# Mutations in a nanobody designed against an HD domain-containing protein

The target was an HD domain-containing protein from Actinomycetes.

Target sequence: MAKQAATLTDVLGHDADLVTASAWLHDIGYSPALAETGFHPLDGARYLRRVERADERLCSLVAHHSGAMVEAEERGMLDELTGEFPLPDPELLSALTYSDMTTGPDGTHLPVERRLSEILERYAPGDLVHRAVTRSRPDLVKAVRSVEARESALRRPAGRTTRSADVGRGRSL

Starting nanobody, numbered sequentially along the chain: QVQLQESGGGLVQPGGSLRLSCAASGTLEDIQYLGWYRQAPGKERELVASISSGGSTGYAESVEGRFTISRDNVKNTLYLQMNSLKPEDTAMYYCRDYGTNSWGQGTQVTVSS

Backbone model:
């Protein structure tokens, strides 16, 4: 199926490149050369802003990716994160969350539930990241489901309803 | 754009309860991260409780088990139920919408024996 697929590109339009870039860059703050606070969304976003002079929307997507506000709260860094980087457009942030939460470490597609289990298995239940991901779970699942629903609607609008069967569009005129 | 207005503060004895409300004049139900903050005299403002649009909640250790944050998207209102109040809970309480970085004007809670 062609990229088919009414992919996130079709959902996002011209912002697809921004979300793609943020998906490639969201974890750069783990690099030892970039790590300042040890909180990788903030460290990565600061690097992109200060050194690369990247688009502020990209910086905010990296800063807030995949439940970063909840993790920042667990770290006592919520005011620092939100004071420096505004929340991005919710549709873009949901698309980034979808990409992160449905891609395994080897780049293969996983259901969000499997991806979350894989993350949680890497940390002890008392670990800060385990607590943060456990708290974020409903938000992360909601974001993934919202993107899946939009993708499904775009892939099948004419075939499902069409002109022939669906009341909503088939109204001949 | 969101305008926030707190209410429900007052004077209460130790061990008492209060429920704070934060009425929003915009669309609260969208993707927002909401919080209650407090500031005691001479202290920095601190996060007390948070709630996400997905319903995940967080609490400062000092209030966990005693305070409950909730939201009613139909009434566009954020709540903080405060039970087992202590003198150290005395502060001005603020609600915050992180999405628009909006703050309310605050409501005073005084816990005094």

All structures and binding effects described here were predicted by computation, and none was measured.

## Tyr33 to Arg and Gly58 to Tyr

Tyr33 to Arg with Gly58 to Tyr was predicted to be strongly affinity-reducing. In the starting nanobody, Tyr33 of CDR1 lay against target Met69 and Val70 and hydrogen-bonded to target Glu73, while Gly58 of CDR2 only grazed target Glu73 and Arg135. The variant could not be placed reliably on the target. Arginine can pair with glutamate but may have been a poor substitute for a ring on a nonpolar surface, although the bulk added at position 58 could also have contributed. The starting sequence remained the working design.

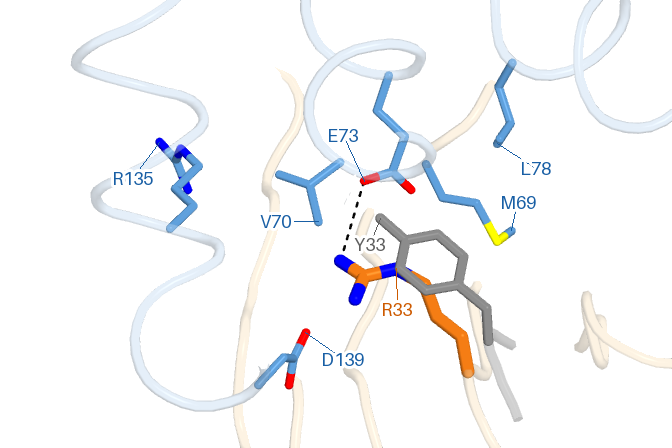
Binder Tyr33 (gray) to Arg (orange), with target Met69, Val70, Glu73, Leu78, Arg135 and Asp139 in blue. Only one of the repeated predictions is pictured each time, with dashes for its possible hydrogen bonds; the text follows the consensus of the predictions, so the two can differ.

## Tyr33 to Ile

The Tyr33 to Ile variant's predicted affinity sank far below that of the working design, and it was discarded. No dependable binding mode emerged. Isoleucine is hydrophobic, but it lacks both the flat ring and the hydroxyl with which tyrosine met target Met69, Val70 and Glu73. Nonpolar character alone therefore appeared insufficient here.

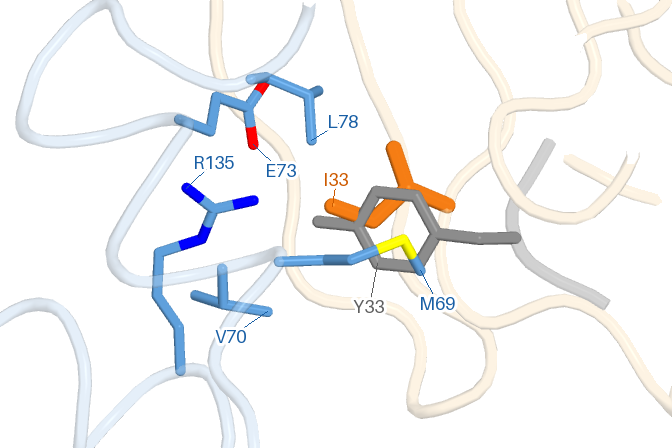
Binder Tyr33 to Ile, with target Met69, Val70, Glu73, Leu78 and Arg135.

## Tyr98 to Phe

Tyr98 to Phe was a predicted gain for binding. This CDR3 residue rested against target Met69, Leu78 and Thr82 both before and after the mutation, and binder Gln32 gained a contact with target Pro90. Removing the hydroxyl while keeping the ring plausibly suited this largely nonpolar patch, where the tyrosine had made no hydrogen bond to the target. The variant became the working design.

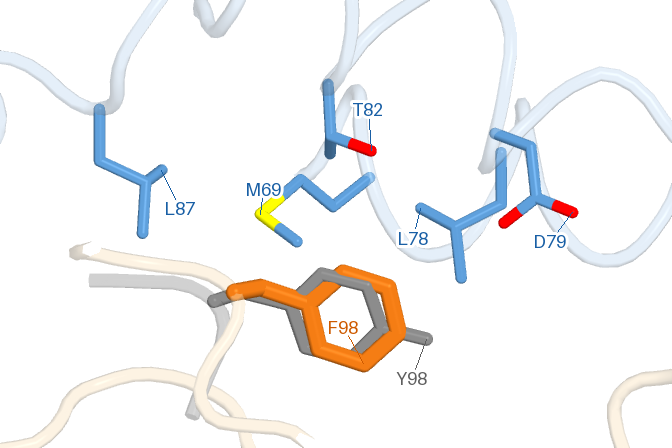
Binder Tyr98 to Phe, with target Met69, Leu78, Asp79, Thr82 and Leu87.

## Thr57 to Ile and Phe98 to Ser

With Thr57 to Ile and Phe98 to Ser, the nanobody was expected to bind more loosely. Position 57 in CDR2 kept its backbone hydrogen bond to target Arg135, but the small Ser98 scarcely reached target Met69, Leu78 and Thr82. Binder Tyr37, a framework residue, lost its hydrogen bond and packing with target Asp79, and binder Gln32 left target Pro90. New contacts from binder Tyr33 to target Leu78 and Arg135 did not compensate. Loss of the ring at position 98 was the likelier cause, and neither mutation was kept.

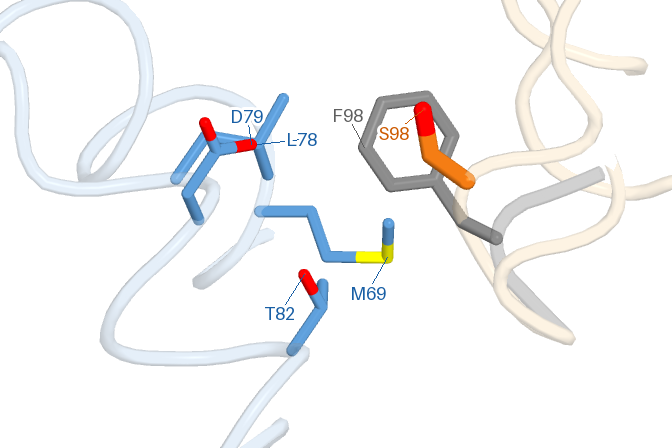
Binder Phe98 to Ser, with target Met69, Leu78, Asp79 and Thr82.

## Gln32 to Ile and Tyr33 to Asn

Gln32 to Ile with Tyr33 to Asn was computed to be strongly affinity-reducing and was dropped. In the working design these CDR1 neighbors met separate parts of the target, Gln32 touching Pro90 and Tyr33 engaging Met69, Val70 and Glu73. The variant gave no credible complex. Asparagine can form hydrogen bonds, but it was probably too short and polar to replace tyrosine. The effect of Ile32 could not be separated.

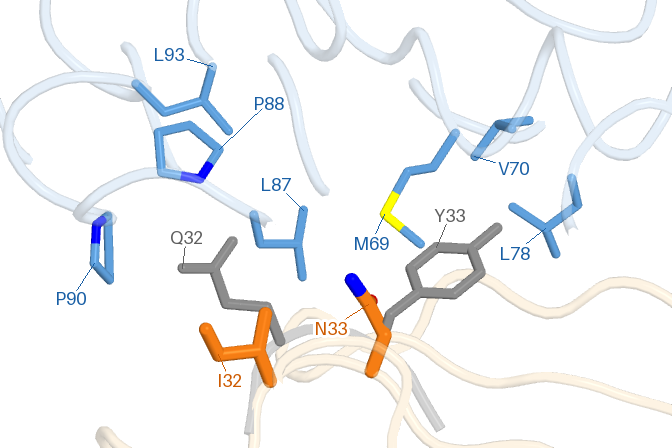
Binder Gln32 to Ile and Tyr33 to Asn, overlaid on the earlier design's pose, with target Met69, Val70, Leu78, Leu87 and Pro90.

## Gly54 to Gln

The Gly54 to Gln variant's modelled affinity stayed about level with that of the working design. Gly54 in CDR2 had offered only a backbone hydrogen bond to target Asp139. Glutamine preserved it and laid its side chain along target Pro138, Asp139 and Lys142. Binder Ser50 and Ser53 gained hydrogen bonds to target Arg135 and Asp139, respectively, while binder Gln32 lost target Pro90. The added contacts brought no clear benefit, perhaps because partly burying a polar amide carries a cost. The working design kept Gly54.

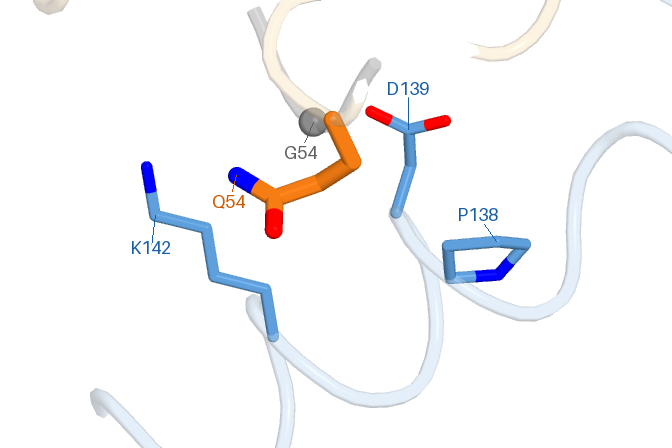
Binder Gly54 to Gln, with target Pro138, Asp139 and Lys142.

## Gly55 to Asn and Gly99 to Ile

Gly55 to Asn with Gly99 to Ile was a predicted loss for binding. In CDR2, Asn55 only brushed target Asp139, as the glycine had. In CDR3, Ile99 turned a marginal contact with target Leu87 into packing against target Met69 and Leu87. However, binder Phe98, Tyr37 and Gln32 lost their packing against target Met69, Asp79 and Pro90, respectively. The isoleucine may have displaced established contacts, or either loop may have needed its glycine's flexibility. The pair was set aside.

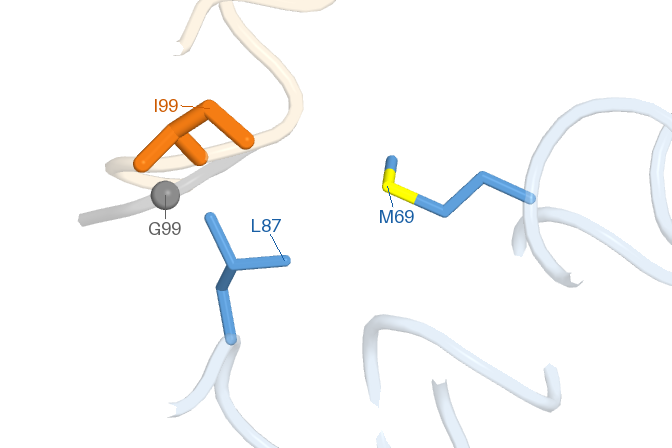
Binder Gly99 to Ile, with target Met69 and Leu87.

## Ser50 to Ala

With Ser50 to Ala, the nanobody was predicted to bind far more loosely. Ser50 in CDR2 had hydrogen-bonded to target Glu73, the carboxylate also held by binder Tyr33, and the variant found no convincing position on the target. Because alanine differs from serine only by the missing hydroxyl, the result suggested that this hydrogen bond was central to the interface. Ser50 was retained.

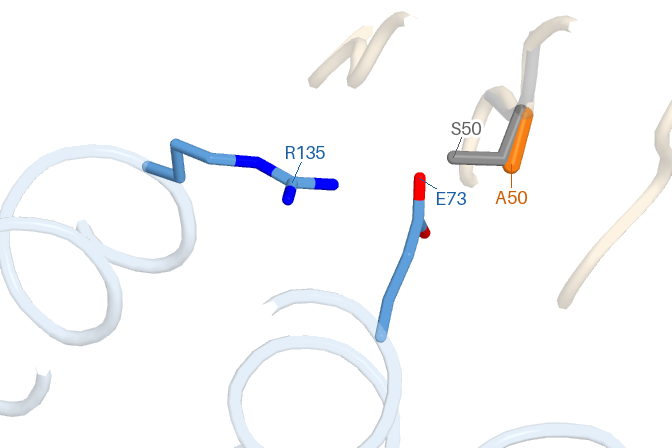
Binder Ser50 to Ala, overlaid on the earlier design's pose, with target Glu73 and Arg135.

## Thr57 to Ile and Gly58 to Pro

Thr57 to Ile with Gly58 to Pro was modelled as affinity-reducing and was not adopted. Pro58 pressed against target Arg135, which glycine had hardly reached, but position 57 lost its backbone hydrogen bond to that residue. Binder Tyr33 and Ser56 gained hydrogen bonds to target Arg135, binder Ser53 replaced Ser52 as a partner of target Asp139, and binder Phe98 and Gln32 lost target Met69 and Pro90, respectively. Since Ile57 had kept the backbone bond in an earlier variant, the rigid proline may have been what rearranged CDR2.

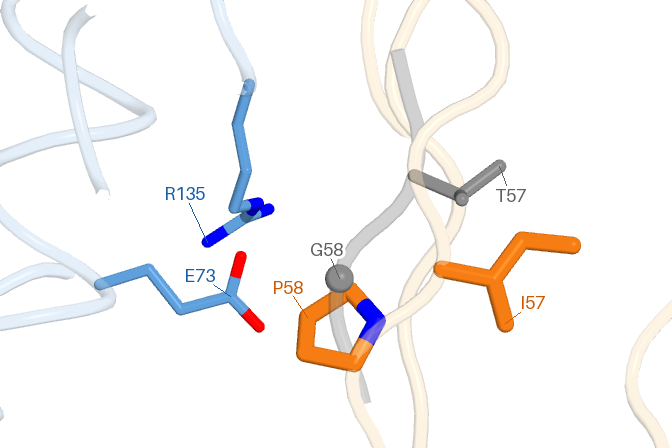
Binder Thr57 to Ile and Gly58 to Pro, with target Glu73 and Arg135.

## Tyr33 to Phe and Arg96 to Tyr

The predicted affinity of the variant carrying Tyr33 to Phe and Arg96 to Tyr fell far below that of the working design. Arg96 in CDR3 had formed a salt bridge with target Asp79 and a hydrogen bond with target Thr82. The mutations removed both that positive charge and the Tyr33 hydroxyl that met target Glu73, and no reliable complex was obtained. Either loss could have been responsible, and both mutations were discarded.

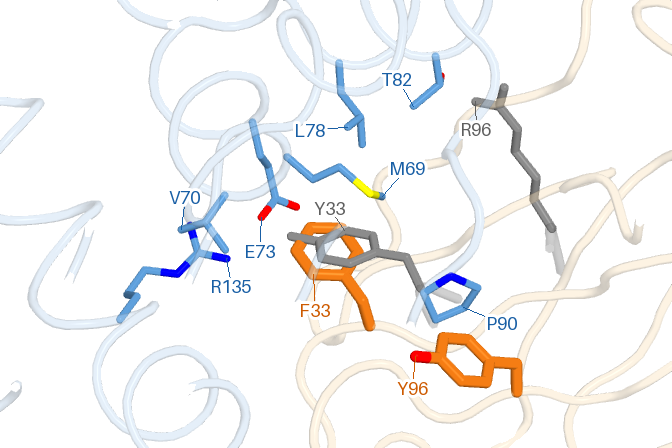
Binder Tyr33 to Phe and Arg96 to Tyr, with target Met69, Val70, Glu73, Leu78 and Thr82.

## Gln32 to Pro and Phe98 to Tyr

Gln32 to Pro with Phe98 to Tyr was roughly binding-neutral in the prediction. Position 32 exchanged its contact with target Pro90 for one with target Leu87, and the restored Tyr98 still covered target Met69, Leu78 and Thr82. Given the earlier preference for phenylalanine, Pro32 may have offset the hydroxyl's return, although it was not tested alone. The working design was unchanged.

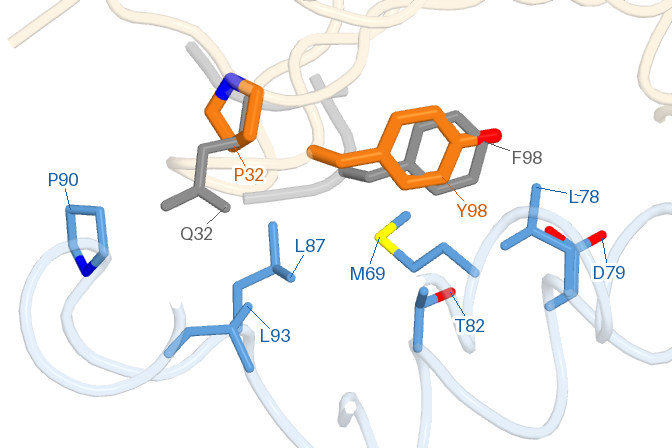
Binder Gln32 to Pro and Phe98 to Tyr, with target Met69, Leu78, Thr82, Leu87 and Pro90.

## Gly54 to Tyr and Arg96 to Leu

With Gly54 to Tyr and Arg96 to Leu, the nanobody was expected to bind much more loosely, and neither mutation was kept. Its placement was too uncertain to show whether position 54 retained its backbone bond to target Asp139. Leucine could not reproduce arginine's polar bonds to target Asp79 and Thr82. That seemed the likelier cause, since position 54 had accepted glutamine, though a tyrosine there might also have been too bulky.

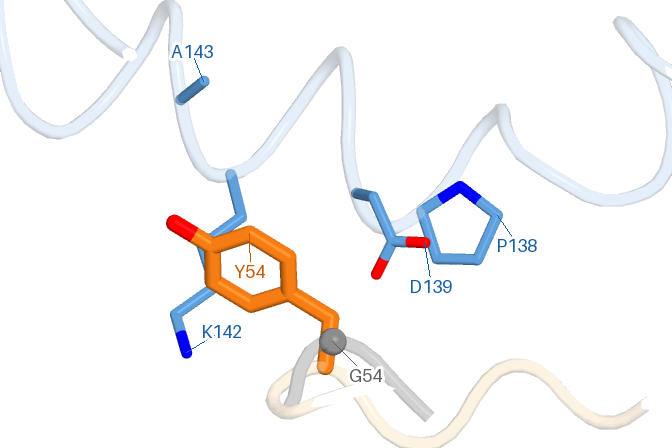
Binder Gly54 to Tyr, overlaid on the earlier design's pose, with target Pro138, Asp139, Lys142 and Ala143.

## Ser50 to His

Ser50 to His was predicted to be strongly affinity-reducing and was rejected. The variant had no well-defined bound arrangement. Histidine can donate a hydrogen bond, but its ring probably did not fit where serine met target Glu73. Together with the alanine result, this pointed to a need for both small size and a hydroxyl.

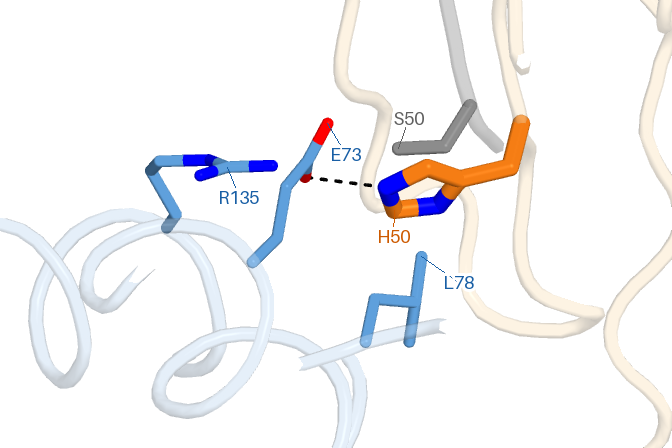
Binder Ser50 to His, with target Glu73, Leu78 and Arg135.

## Ile31 to Phe and Gly54 to Met

Ile31 to Phe with Gly54 to Met was a computed gain for binding. Position 31 in CDR1 had touched target Pro90 in the starting nanobody but made no consistent contact in either the working design or this variant. Met54 kept the backbone bond to target Asp139 and settled against target Pro138, Asp139 and Lys142. Binder Tyr33 and Ser50 gained hydrogen bonds to target Arg135, as did binder Ser53 to target Asp139.

Glutamine had reached the same patch without benefit, so nonpolar methionine may have better matched the proline ring and the lysine's hydrocarbon chain. An indirect contribution from Phe31 could not be excluded. Both mutations entered the working design.

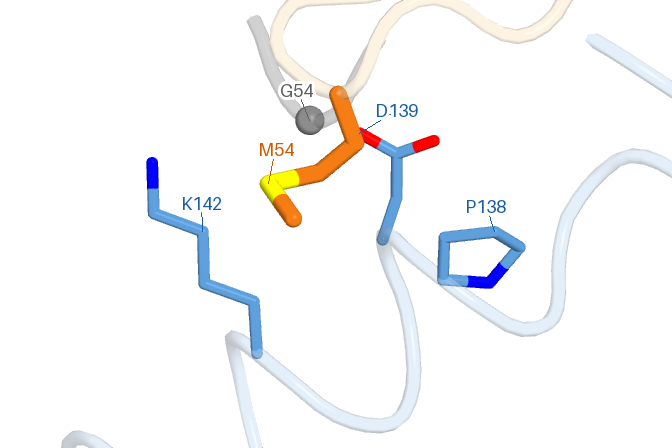
Binder Gly54 to Met, with target Pro138, Asp139 and Lys142.

## Ser52 to Thr and Thr57 to Gln

With Ser52 to Thr and Thr57 to Gln, the nanobody was predicted to bind more tightly. In CDR2, Thr52 preserved serine's hydrogen bond to target Asp139 and added packing against it, while binder Ser53 gained a backbone bond to the same residue. Gln57 kept the backbone bond to target Arg135. The extra methyl group at position 52 may have improved the fit around the aspartate, but neither mutation was tested alone. Both were carried into the working design.

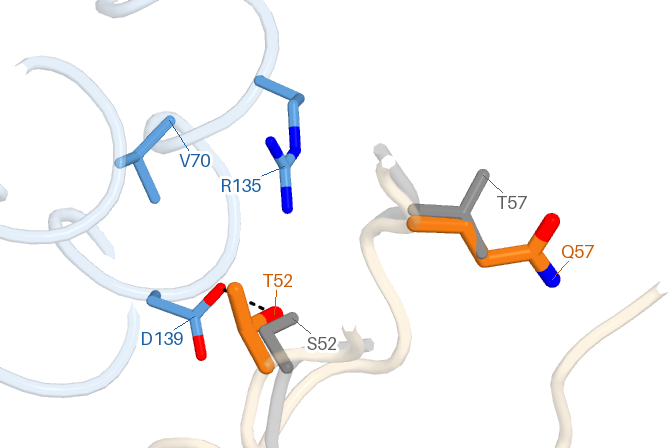
Binder Ser52 to Thr and Thr57 to Gln, with target Val70, Arg135 and Asp139.

## Tyr33 to Phe and Arg96 to Thr

Tyr33 to Phe with Arg96 to Thr was computed to be strongly affinity-reducing and was set aside. No trustworthy complex resulted. Phenylalanine lacked the hydroxyl for target Glu73, and the short, uncharged threonine could not form a salt bridge with target Asp79. Either change may have undone the interface.

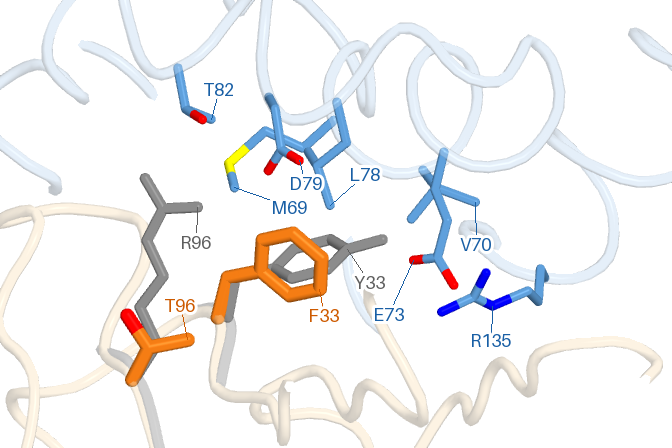
Binder Tyr33 to Phe and Arg96 to Thr, overlaid on the earlier design's pose, with target Met69, Val70, Glu73, Asp79 and Thr82.

## Arg96 to Phe

The Arg96 to Phe variant's predicted affinity dropped far below that of the working design. Even with binder Tyr33 intact, the nanobody could not be positioned with confidence. Replacing the arginine was thus enough on its own, most likely because its bonds to target Asp79 and Thr82 were lost. Arg96 was retained.

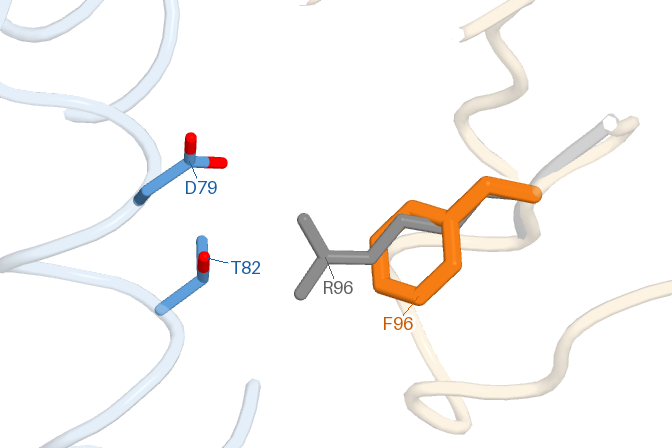
Binder Arg96 to Phe, overlaid on the earlier design's pose, with target Asp79 and Thr82.

## The accumulated mutations

The best design overall carried Ile31 to Phe, Ser52 to Thr, Gly54 to Met, Thr57 to Gln and Tyr98 to Phe. It was predicted to bind far better than the starting nanobody, with a confidently modelled interface on a mostly helical surface of the target.

Final sequence: QVQLQESGGGLVQPGGSLRLSCAASGTLEDFQYLGWYRQAPGKERELVASITSMGSQGYAESVEGRFTISRDNVKNTLYLQMNSLKPEDTAMYYCRDFGTNSWGQGTQVTVSS

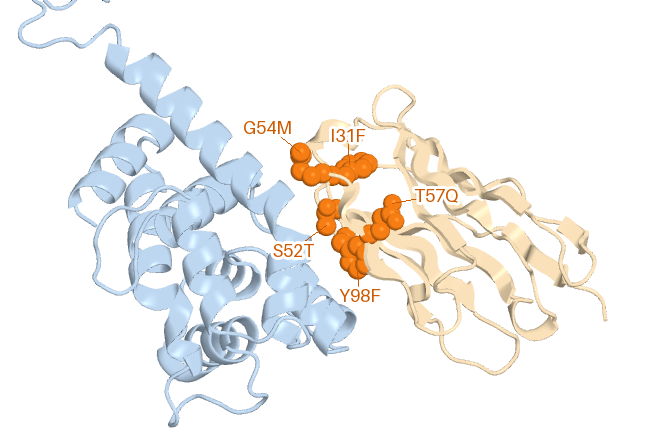
The final complex, with the target in pale blue, the binder in pale orange and the side chains that differ from the start as orange spheres.

## What the predictions favored

The predictions favored a binder that supplied partners for the target's acidic residues. Target Glu73 was best served by tyrosine at binder position 33, whose ring also covered target Met69 and Val70, and by a small hydroxyl-bearing serine at position 50. Target Asp79 called for the long, positively charged Arg96. The binder's framework residues Leu47 and Tyr37 supported these two sites, respectively. Target Asp139 was held by the hydroxyl of binder Thr52 and the backbone of positions 53 and 54, while binder Ser50, Ser56 and the backbone of position 57 engaged target Arg135.

Around these polar contacts, nonpolar side chains were favored. Phenylalanine at binder position 98 suited target Met69, Leu78 and Thr82. Methionine at position 54 appeared to suit target Pro138 and Lys142, although it, like Thr52, was only introduced alongside another mutation.

The predictions argued most strongly against replacing binder Tyr33, Ser50 or Arg96. Paired mutations also cautioned against a small polar residue at position 98, proline at 58 and added bulk at 99. New contacts tended to accompany better predicted binding only when the established ones survived.